# Side-chain swaps in a minibinder against NusG

The target is transcription termination/antitermination protein NusG from Treponema pallidum.

Target sequence: MAKEWYILHTFSGREARVERAVRMLVEHARIPTNVIFDIKIPEELLTEVKDGKKRVVRRKFFPGYLLVEMDLPEVDWRIVCNEVRRIPGVSGFLGSSGNAKPQAVSADEARRILQKAGEIKGDRTPRIAQTFLVGQQVRIVEGPFATFSGEVEEVMSERNKVRVAVTIFGRATPVELELVQVEAL

Starting binder sequence: SALEEYLLFAKMATLVRRHEFGEHERLYNAAKGSGDEARAAEVADEFADFTAYVSRLMNEQLAKYRRSLQ

Co-folded model of the target and the binder:
Amino acid sequence: MAKEWYILHTFSGREARVERAVRMLVEHARIPTNVIFDIKIPEELLTEVKDGKKRVVRRKFFPGYLLVEMDLPEVDWRIVCNEVRRIPGVSGFLGSSGNAKPQAVSADEARRILQKAGEIKGDRTPRIAQTFLVGQQVRIVEGPFATFSGEVEEVMSERNKVRVAVTIFGRATPVELELVQVEAL
Amino acid sequence: SALEEYLLFAKMATLVRRHEFGEHERLYNAAKGSGDEARAAEVADEFADFTAYVSRLMNEQLAKYRRSLQ
């Protein structure tokens, strides 16, 4: 079984309706069986105190984005994906263009960060962490901010972290990164 | 497992950030092209806020994973 996760983009505020619609496609056999296995709205559970009472609040990590677990068939994937795309509020799948087969979520990049940090086993020889200086220009090479460049603001060697001011659209925004995620320019 | 949850979250954050960058870049370039500097500044500020948010989330989730190893 090659079950993989895929990211579905929706209009913000439609996530629950889209989740329900996907489950209905499965329940009513509108798509081949054993293709869609789960759908998640990634959320954090928070405890909020209001009027002296505790309650649980759900906060979406990424409004407008859902995870769908699928084993896409090599031939019939278009049938499944087209039914999902037709759901009102669905914009499409991330990681694909046009009518192309959606790309599965691959964790290889995130795993590599942990392997370089020596936190999980891998085939690679551990590397000595680089050191940087405040004011040094660096490029981000792994993680969500890969391909951006910036200036080192702070080095937190005891935590294997570096804070980099990344300039995007003329705005400098500090991001805190693992040392293994950056390289000197 | 905690590792699998972290890895899935990290990759989702990467793809979402890339998608949001593309959408903001399109709006920013359109505003700059029309000379609407106020709109371009709004788009830049919105994306800076999103960037800071993703950075905080990533660090929180990595810390959560690391605690699960103890």

Every structure and binding outcome here is a computational prediction, and none comes from an assay.

## Trial 1

On the binder's first helix, M12 rests against target I7, P42, F62, Y65 and L67, and L15 against target I7 and V105. Do M12->I and L15->W leave binding unchanged?

Yes, predicted binding is about the same. The isoleucine loses target Y65, while the tryptophan adds target L94 and Q103, so loss and gain may cancel. The starting design remains the running best.

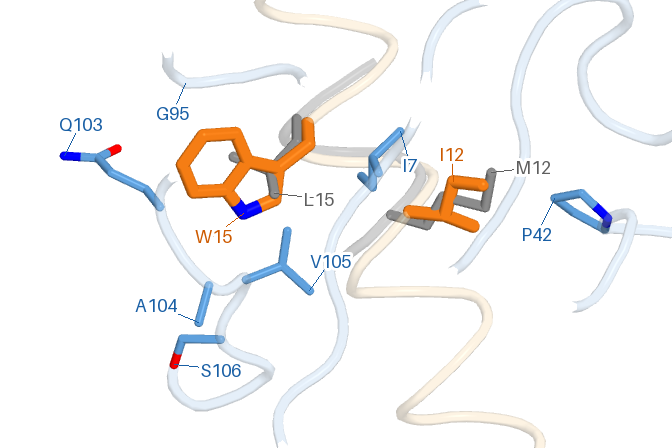
M12->I and L15->W near target I7, P42, Q103 and V105, with old side chains gray, new ones orange and target residues blue. These views use one predicted model apiece and draw its polar contacts as dashes; the text follows the consensus of the predictions, so the two can differ.

## Trial 2

In the first helix, A10 grazes target A110 and P144, T14 meets target P144, and E25 meets target F169. What is the predicted effect of A10->Q, T14->Y and E25->F?

Neutral. The glutamine settles against target A110, and both new rings keep their predecessors' partners. The added bulk seems to find little new surface, and the swaps are dropped.

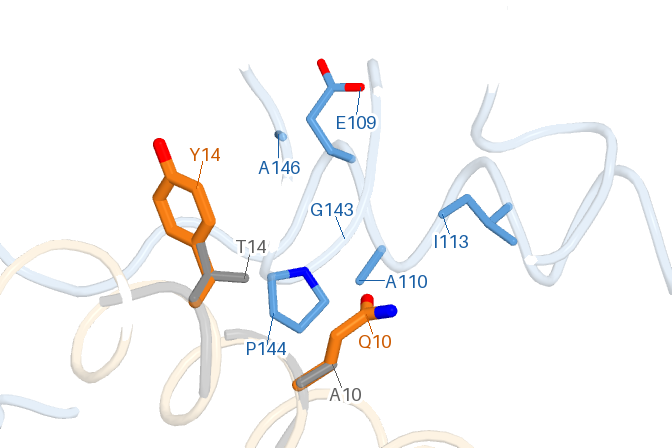
T14->Y and A10->Q near target E109, A110, G143 and P144.

## Trial 3

Binder R18 forms a salt bridge with target E109, whereas binder A10 only brushes target A110 and P144, and second-helix A52 brushes target T173. Is binding gained or reduced with A10->V, R18->N and A52->H?

Reduced, by prediction. The valine reaches target A110 and the histidine target T173 and P174, but the short, neutral asparagine finds no lasting partner. The lost salt bridge is a plausible cause, though it is not tested alone.

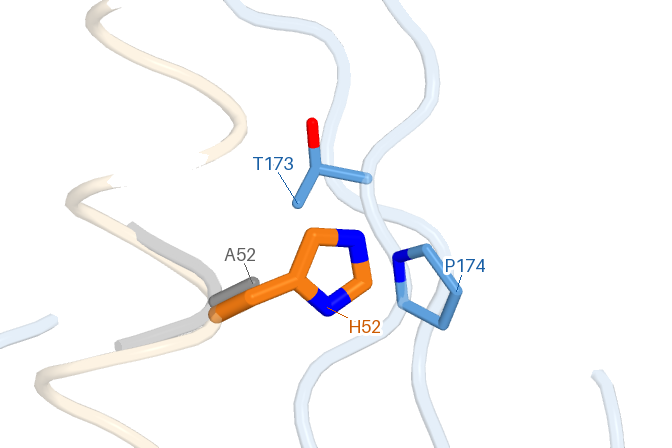
A52->H beside target T173 and P174.

## Trial 4

Binder M12 lies in the hydrophobic patch around target I7 and F62, and its neighbor A13 also touches F62. Do M12->W and A13->M leave binding better or worse than in the running best?

Worse, in the model. The tryptophan adds target F61 and the methionine target P144, but binder F9 loses target F62. Two enlarged neighbors may crowd this patch.

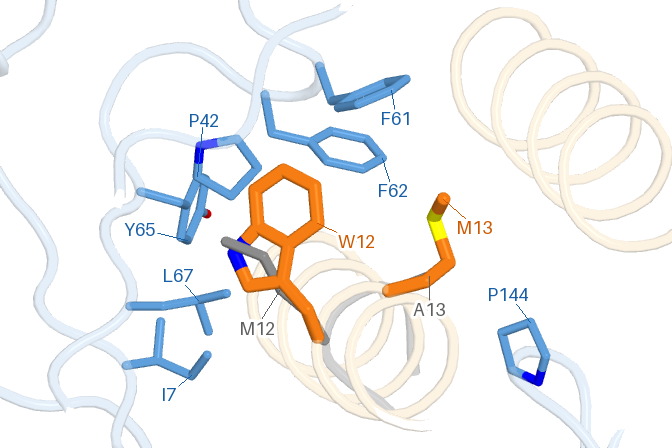
M12->W and A13->M among target I7, F61, F62 and P144.

## Trial 5

On the second helix, D45 makes a salt bridge with target R171, and T51 lies against target F145 and T173. Do D45->Y and T51->I leave binding unchanged?

Yes, computed binding hardly moves. The isoleucine keeps the threonine's partners. The tyrosine lies against target R171, as binder A48 now does, so packing may offset the missing charge pair. Neither swap is kept.

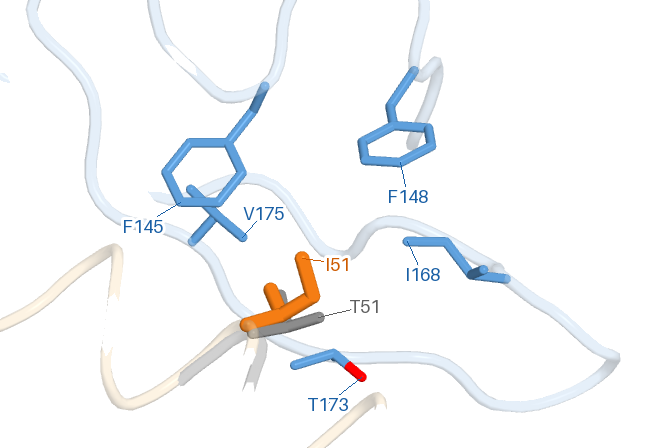
T51->I near target F145, I168 and T173.

## Trial 6

First-helix K11 lies along target V105 and S106. How is K11->Y expected to affect binding?

Neutral is the prediction. The tyrosine keeps both partners, adds target A107 and A110, and hydrogen-bonds to the A107 backbone. Binder L7 loses that same alanine, so the ring may partly replace existing packing. K11 stays.

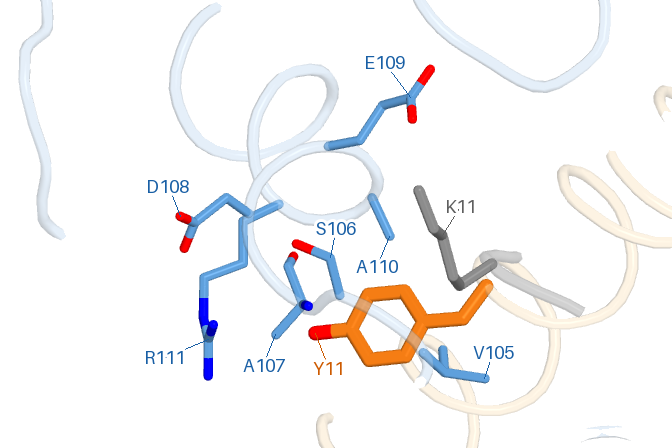
K11->Y alongside target V105, S106, A107 and A110.

## Trial 7

First-helix F21 sits against target F148, I168 and F169. Second-helix R66 forms salt bridges with target E119 and E178, near the like-charged K161. Is binding gained or reduced with F21->Y and R66->I?

Predicted binding is reduced. The tyrosine keeps the same partners, but the isoleucine merely skims target K121. Losing the salt bridges probably matters, although a hydroxyl among hydrophobic neighbors could also be costly.

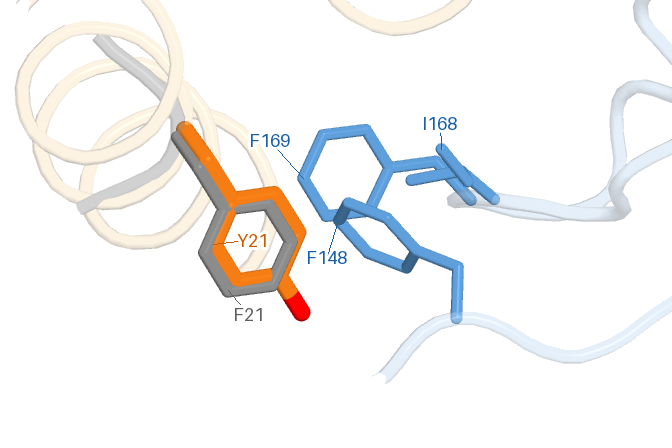
F21->Y beside target F148, I168 and F169.

## Trial 8

Binder L7 touches target A107, A110 and R111, and binder M12 occupies the patch around target I7 and F62. With L7->V and M12->F, is binding better or worse than in the running best?

Neither; modelled binding looks about equal. Both replacements retain the old partners, suggesting that these sites accept more than one hydrophobic shape. The starting design still stands.

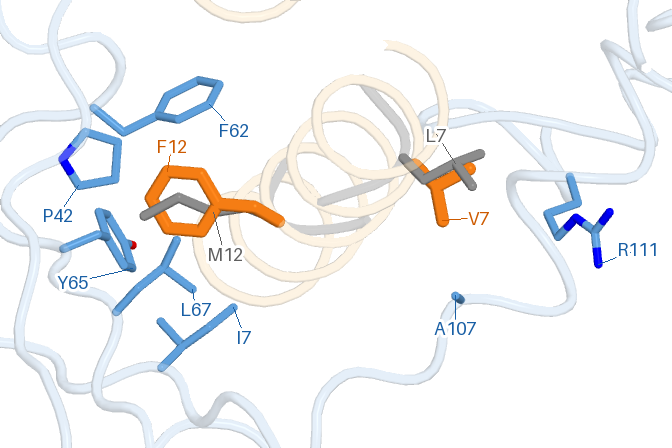
M12->F and L7->V with target I7, F62, A107 and R111.

## Trial 9

Second-helix F47 leans on target I168 and F169. Does F47->A leave binding unchanged?

No, predicted binding goes up, and this becomes the running best. The alanine keeps only target F169, but binder A48 now meets target R171 and T173, and binder F50 meets target F62. Removing the ring may let the helix settle differently, a benefit that could depend on the surrounding sequence.

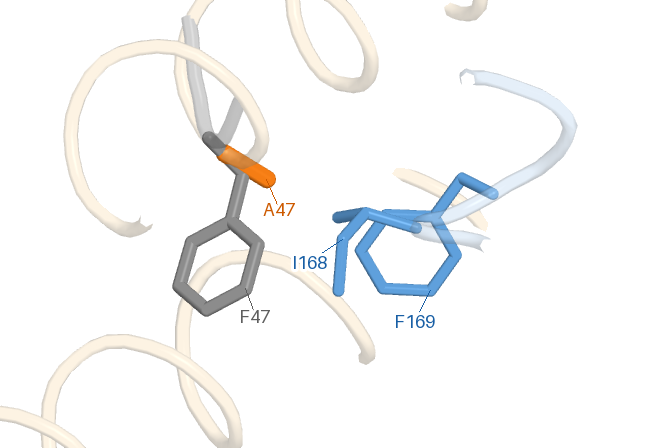
F47->A next to target I168 and F169.

## Trial 10

Binder L7 still spans target A107, A110 and R111. What is the computed effect of L7->A?

Neutral. The alanine holds only target A107, while binder L8 picks up target V105 and binder H19 hydrogen-bonds to target H9. The leucine's reach appears dispensable, but the swap is not carried forward.

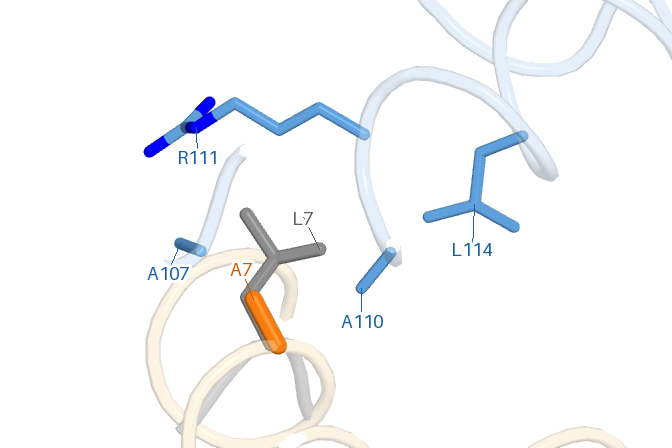
L7->A near target A107, A110, R111 and L114.

## Trial 11

On the second helix, A44 touches target R171, and N59 hydrogen-bonds to target K161 and the E176 backbone. Is binding gained or reduced with A44->Q and N59->H?

Reduced, as modelled. The histidine preserves those hydrogen bonds, and the glutamine bonds to the backbone of target F169. However, binder A41 loses its backbone bond to target R171, and binder R18 its salt bridge to target E109. These indirect losses may explain the decline.

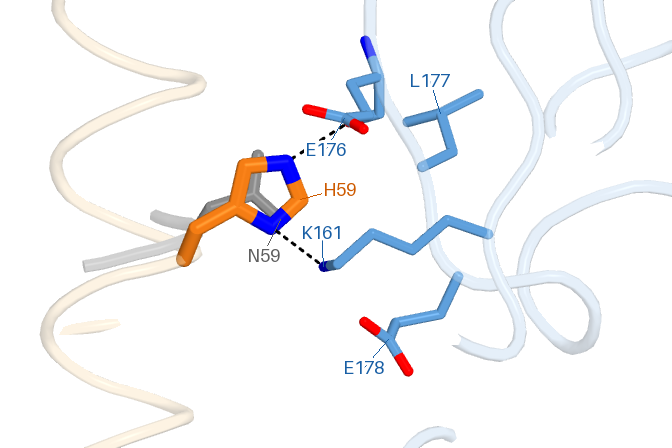
N59->H near target K161, E176 and E178.

## Trial 12

Binder T14 touches target P144. Second-helix S55 nestles against target F145 and V175 and hydrogen-bonds to the E176 backbone. Do T14->L and S55->R leave binding better or worse than in the running best?

Far worse, by prediction. The leucine adds target E109 and G143, the arginine bonds to the backbone of target P174 instead of E176, and binder R17 loses its hold on target P144. Since position 14 accepted tyrosine earlier, a long, charged residue at 55 is the likelier problem, though neither swap is isolated.

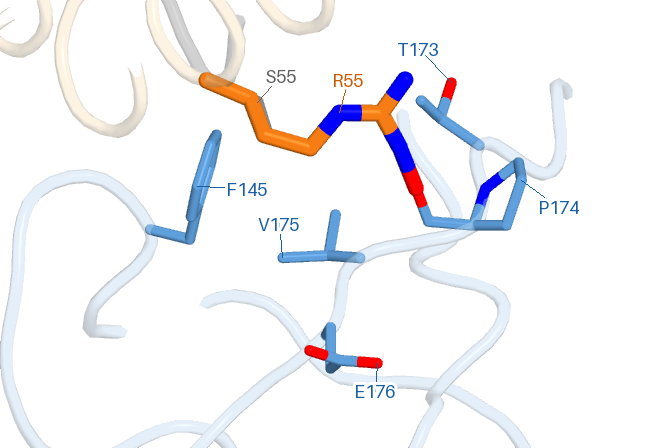
S55->R among target F145, P174, V175 and E176.

## Trial 13

In the running best, K11 lies along target V105 and S106, and L15 touches only target I7. Do K11->G and L15->M leave binding unchanged?

No, computed binding goes up, and both swaps join the running best. The glycine makes little contact, while the methionine spans target I7, L94, Q103 and V105. Its flexible chain may use room freed one helical turn away, but the credit belongs to the pair.

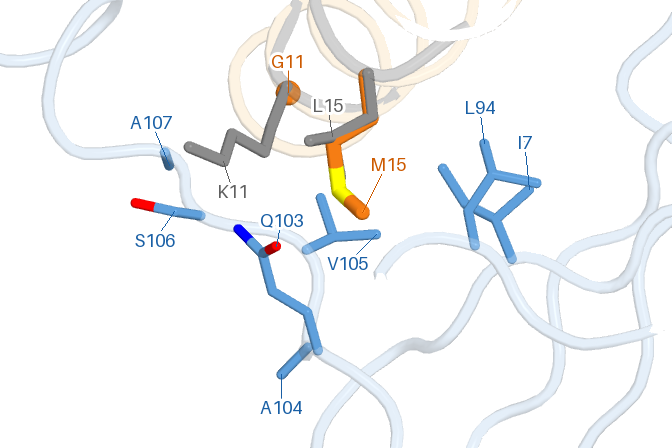
L15->M and K11->G with target I7, L94, Q103, V105 and S106.

## Trial 14

Binder E4 has no stable partner. Binder R17 lies on target P144, F145 and F148 and bonds to the P144 backbone, while binder S55 bonds to the backbone of target E176. What is the predicted effect of E4->D, R17->Y and S55->N?

Positive, though slightly, and all three are carried forward. The aspartate stays unengaged and the asparagine keeps the serine's contacts. The tyrosine retains the packing, while binder R18 takes over the bond to target P144. A ring plausibly suits this proline and phenylalanine surface, but its share of the gain is unknown.

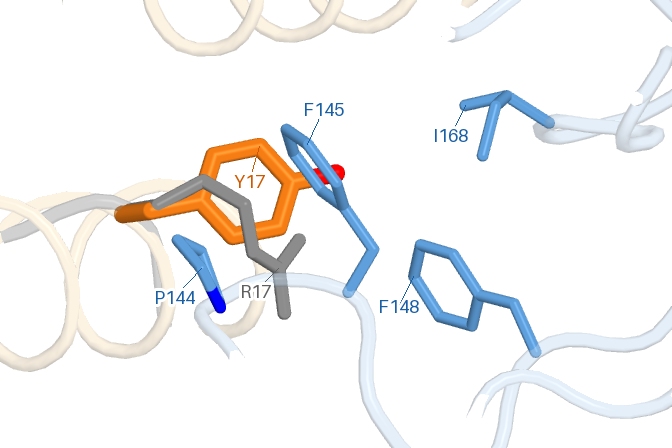
R17->Y against target P144, F145 and F148.

## Trial 15

Binder M15 spans target I7, L94, Q103 and V105, and binder Y17 and N55 both touch target F145. Is binding gained or reduced with M15->Q, Y17->F and N55->S?

Neither; the prediction is about level, and the running best stands. Positions 17 and 55 keep their contacts. The glutamine rests only on target I7 but hydrogen-bonds to the S106 backbone, perhaps recovering some of what it loses.

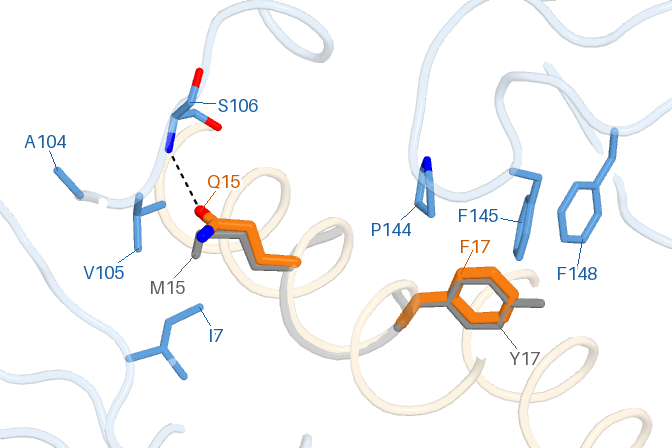
M15->Q and Y17->F near target I7, S106, P144 and F145.

## Trial 16

Binder M15 reaches from target I7 to V105, binder Y17 covers target P144, F145 and F148, and binder E25 touches target F169. With M15->Q, Y17->F and E25->K, is the binder expected to hold the target better or worse than the running best does?

Neither; computed binding looks about equal, so none of the swaps is kept. The phenylalanine and lysine retain the old partners, and the glutamine touches just target I7, without a hydrogen bond. Neither methionine's wider reach nor the charge at 25 seems essential.

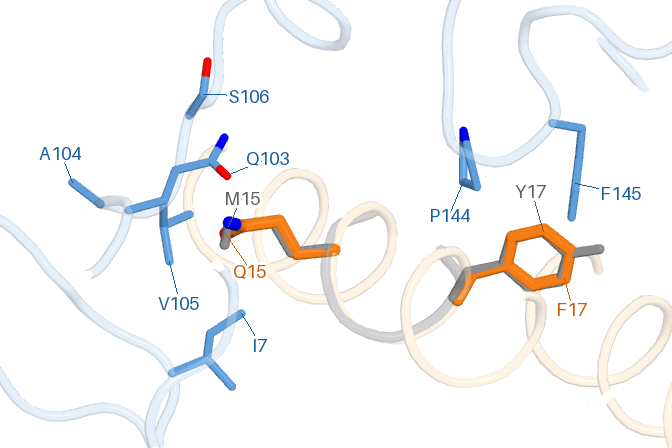
M15->Q and Y17->F with target I7, Q103, V105 and F145.

## Trial 17

Binder Y17 covers target P144, F145 and F148, and binder A47 touches target F169. Do Y17->F and A47->F leave binding unchanged?

Yes, essentially unchanged in the model, and neither is adopted. Binder F17 loses target F148, while the restored F47 regains target I168. The ring returns without an evident penalty, so alanine's earlier advantage may depend on context.

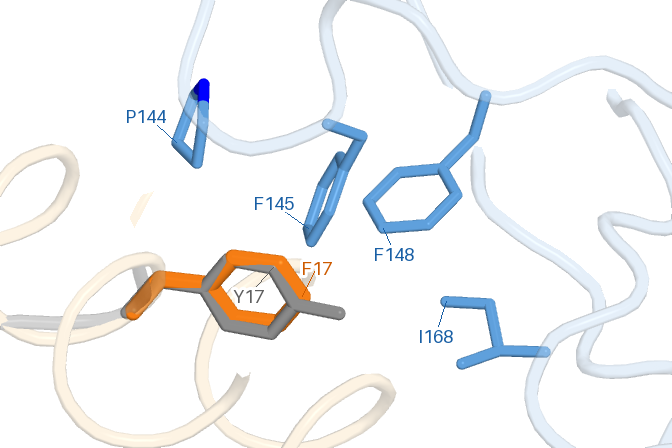
Y17->F near target P144, F145, F148 and I168.

## Trial 18

Binder Y17 again starts on target P144, F145 and F148. What is the predicted effect of Y17->F alone?

Neutral. Phenylalanine covers the same residues, suggesting that the hydroxyl contributes little. The running best keeps its tyrosine.

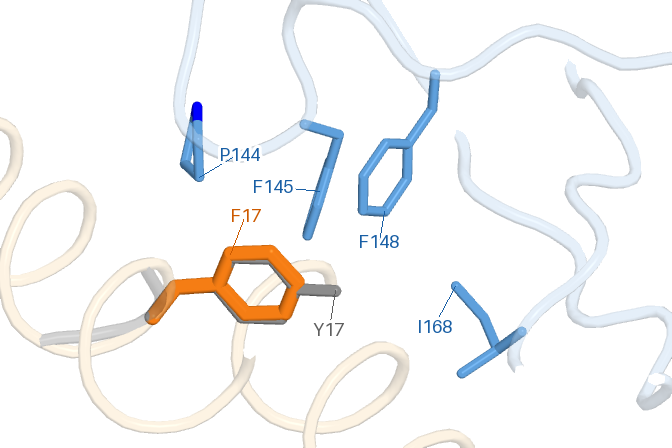
Y17->F beside target P144, F145 and F148.

## Trial 19

First-helix H19 touches target Y65 and L94. On the second helix, Y53 and N55 hydrogen-bond to the backbones of target F61 and E176, respectively. Is binding gained or reduced with H19->Y, Y53->L and N55->F?

Reduced, by prediction. The tyrosine adds target H9 and the phenylalanine target L177, but the leucine has no lasting contact and both backbone bonds disappear. Nonpolar side chains cannot supply those bonds, and the extra packing apparently fails to compensate.

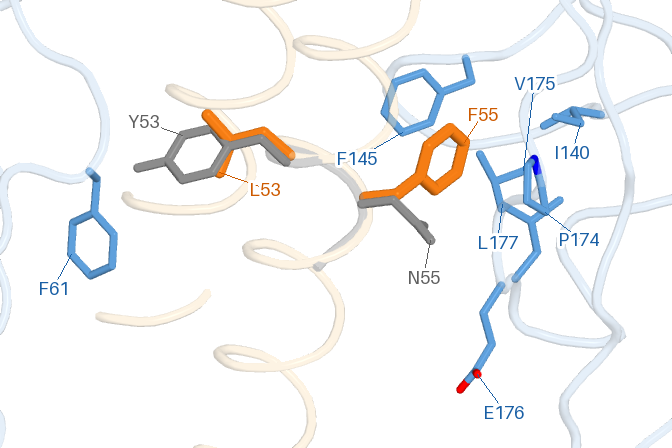
N55->F and Y53->L with target F61, F145, E176 and L177.

## What this target wants from a binder

The best design comes from trial 14 and carries E4->D, K11->G, L15->M, R17->Y, F47->A and S55->N. It is predicted to bind far better than the start, with a confidently modelled interface.

Final binder sequence: SALDEYLLFAGMATMVYRHEFGEHERLYNAAKGSGDEARAAEVADEAADFTAYVNRLMNEQLAKYRRSLQ

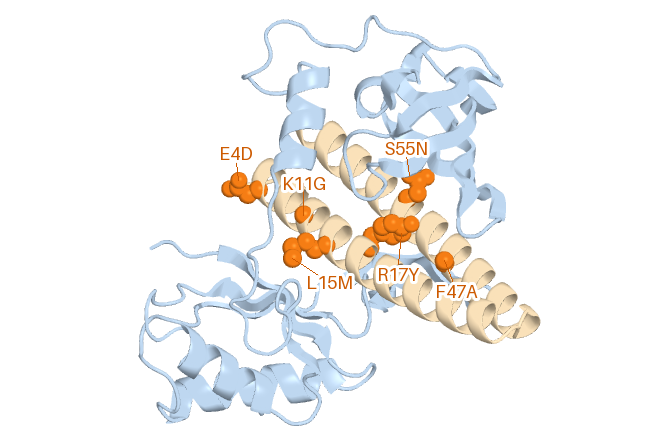
The final complex, with the target pale blue, the binder pale orange and side chains that differ from the start as orange spheres.

The predictions favor hydrophobic packing along the binder's first helix. Methionine, isoleucine or phenylalanine at 12 suits the patch around target I7 and F62. Methionine at 15 does well paired with glycine at 11, though glutamine at 15 is tolerated. Tyrosine or phenylalanine at 17 covers target P144 and F145, and phenylalanine at 21 meets target F148, I168 and F169.

They also favor keeping the polar links: arginine at 18 for target E109, arginine at 66 for target E119 and E178, tyrosine at 53 for the backbone of target F61, and serine or asparagine at 55 for the backbone of target E176. Alanine suits binder positions 44 and 47, although its advantage at 47 appears in only one setting.

The predictions disfavor designs that put a bulky residue at 55, enlarge 12 and 13 together, pair glutamine at 44 with histidine at 59, or remove the arginine at 18 or 66. Each warning rests on combined swaps, so individual blame is uncertain. Extra contacts alone often bring no predicted gain.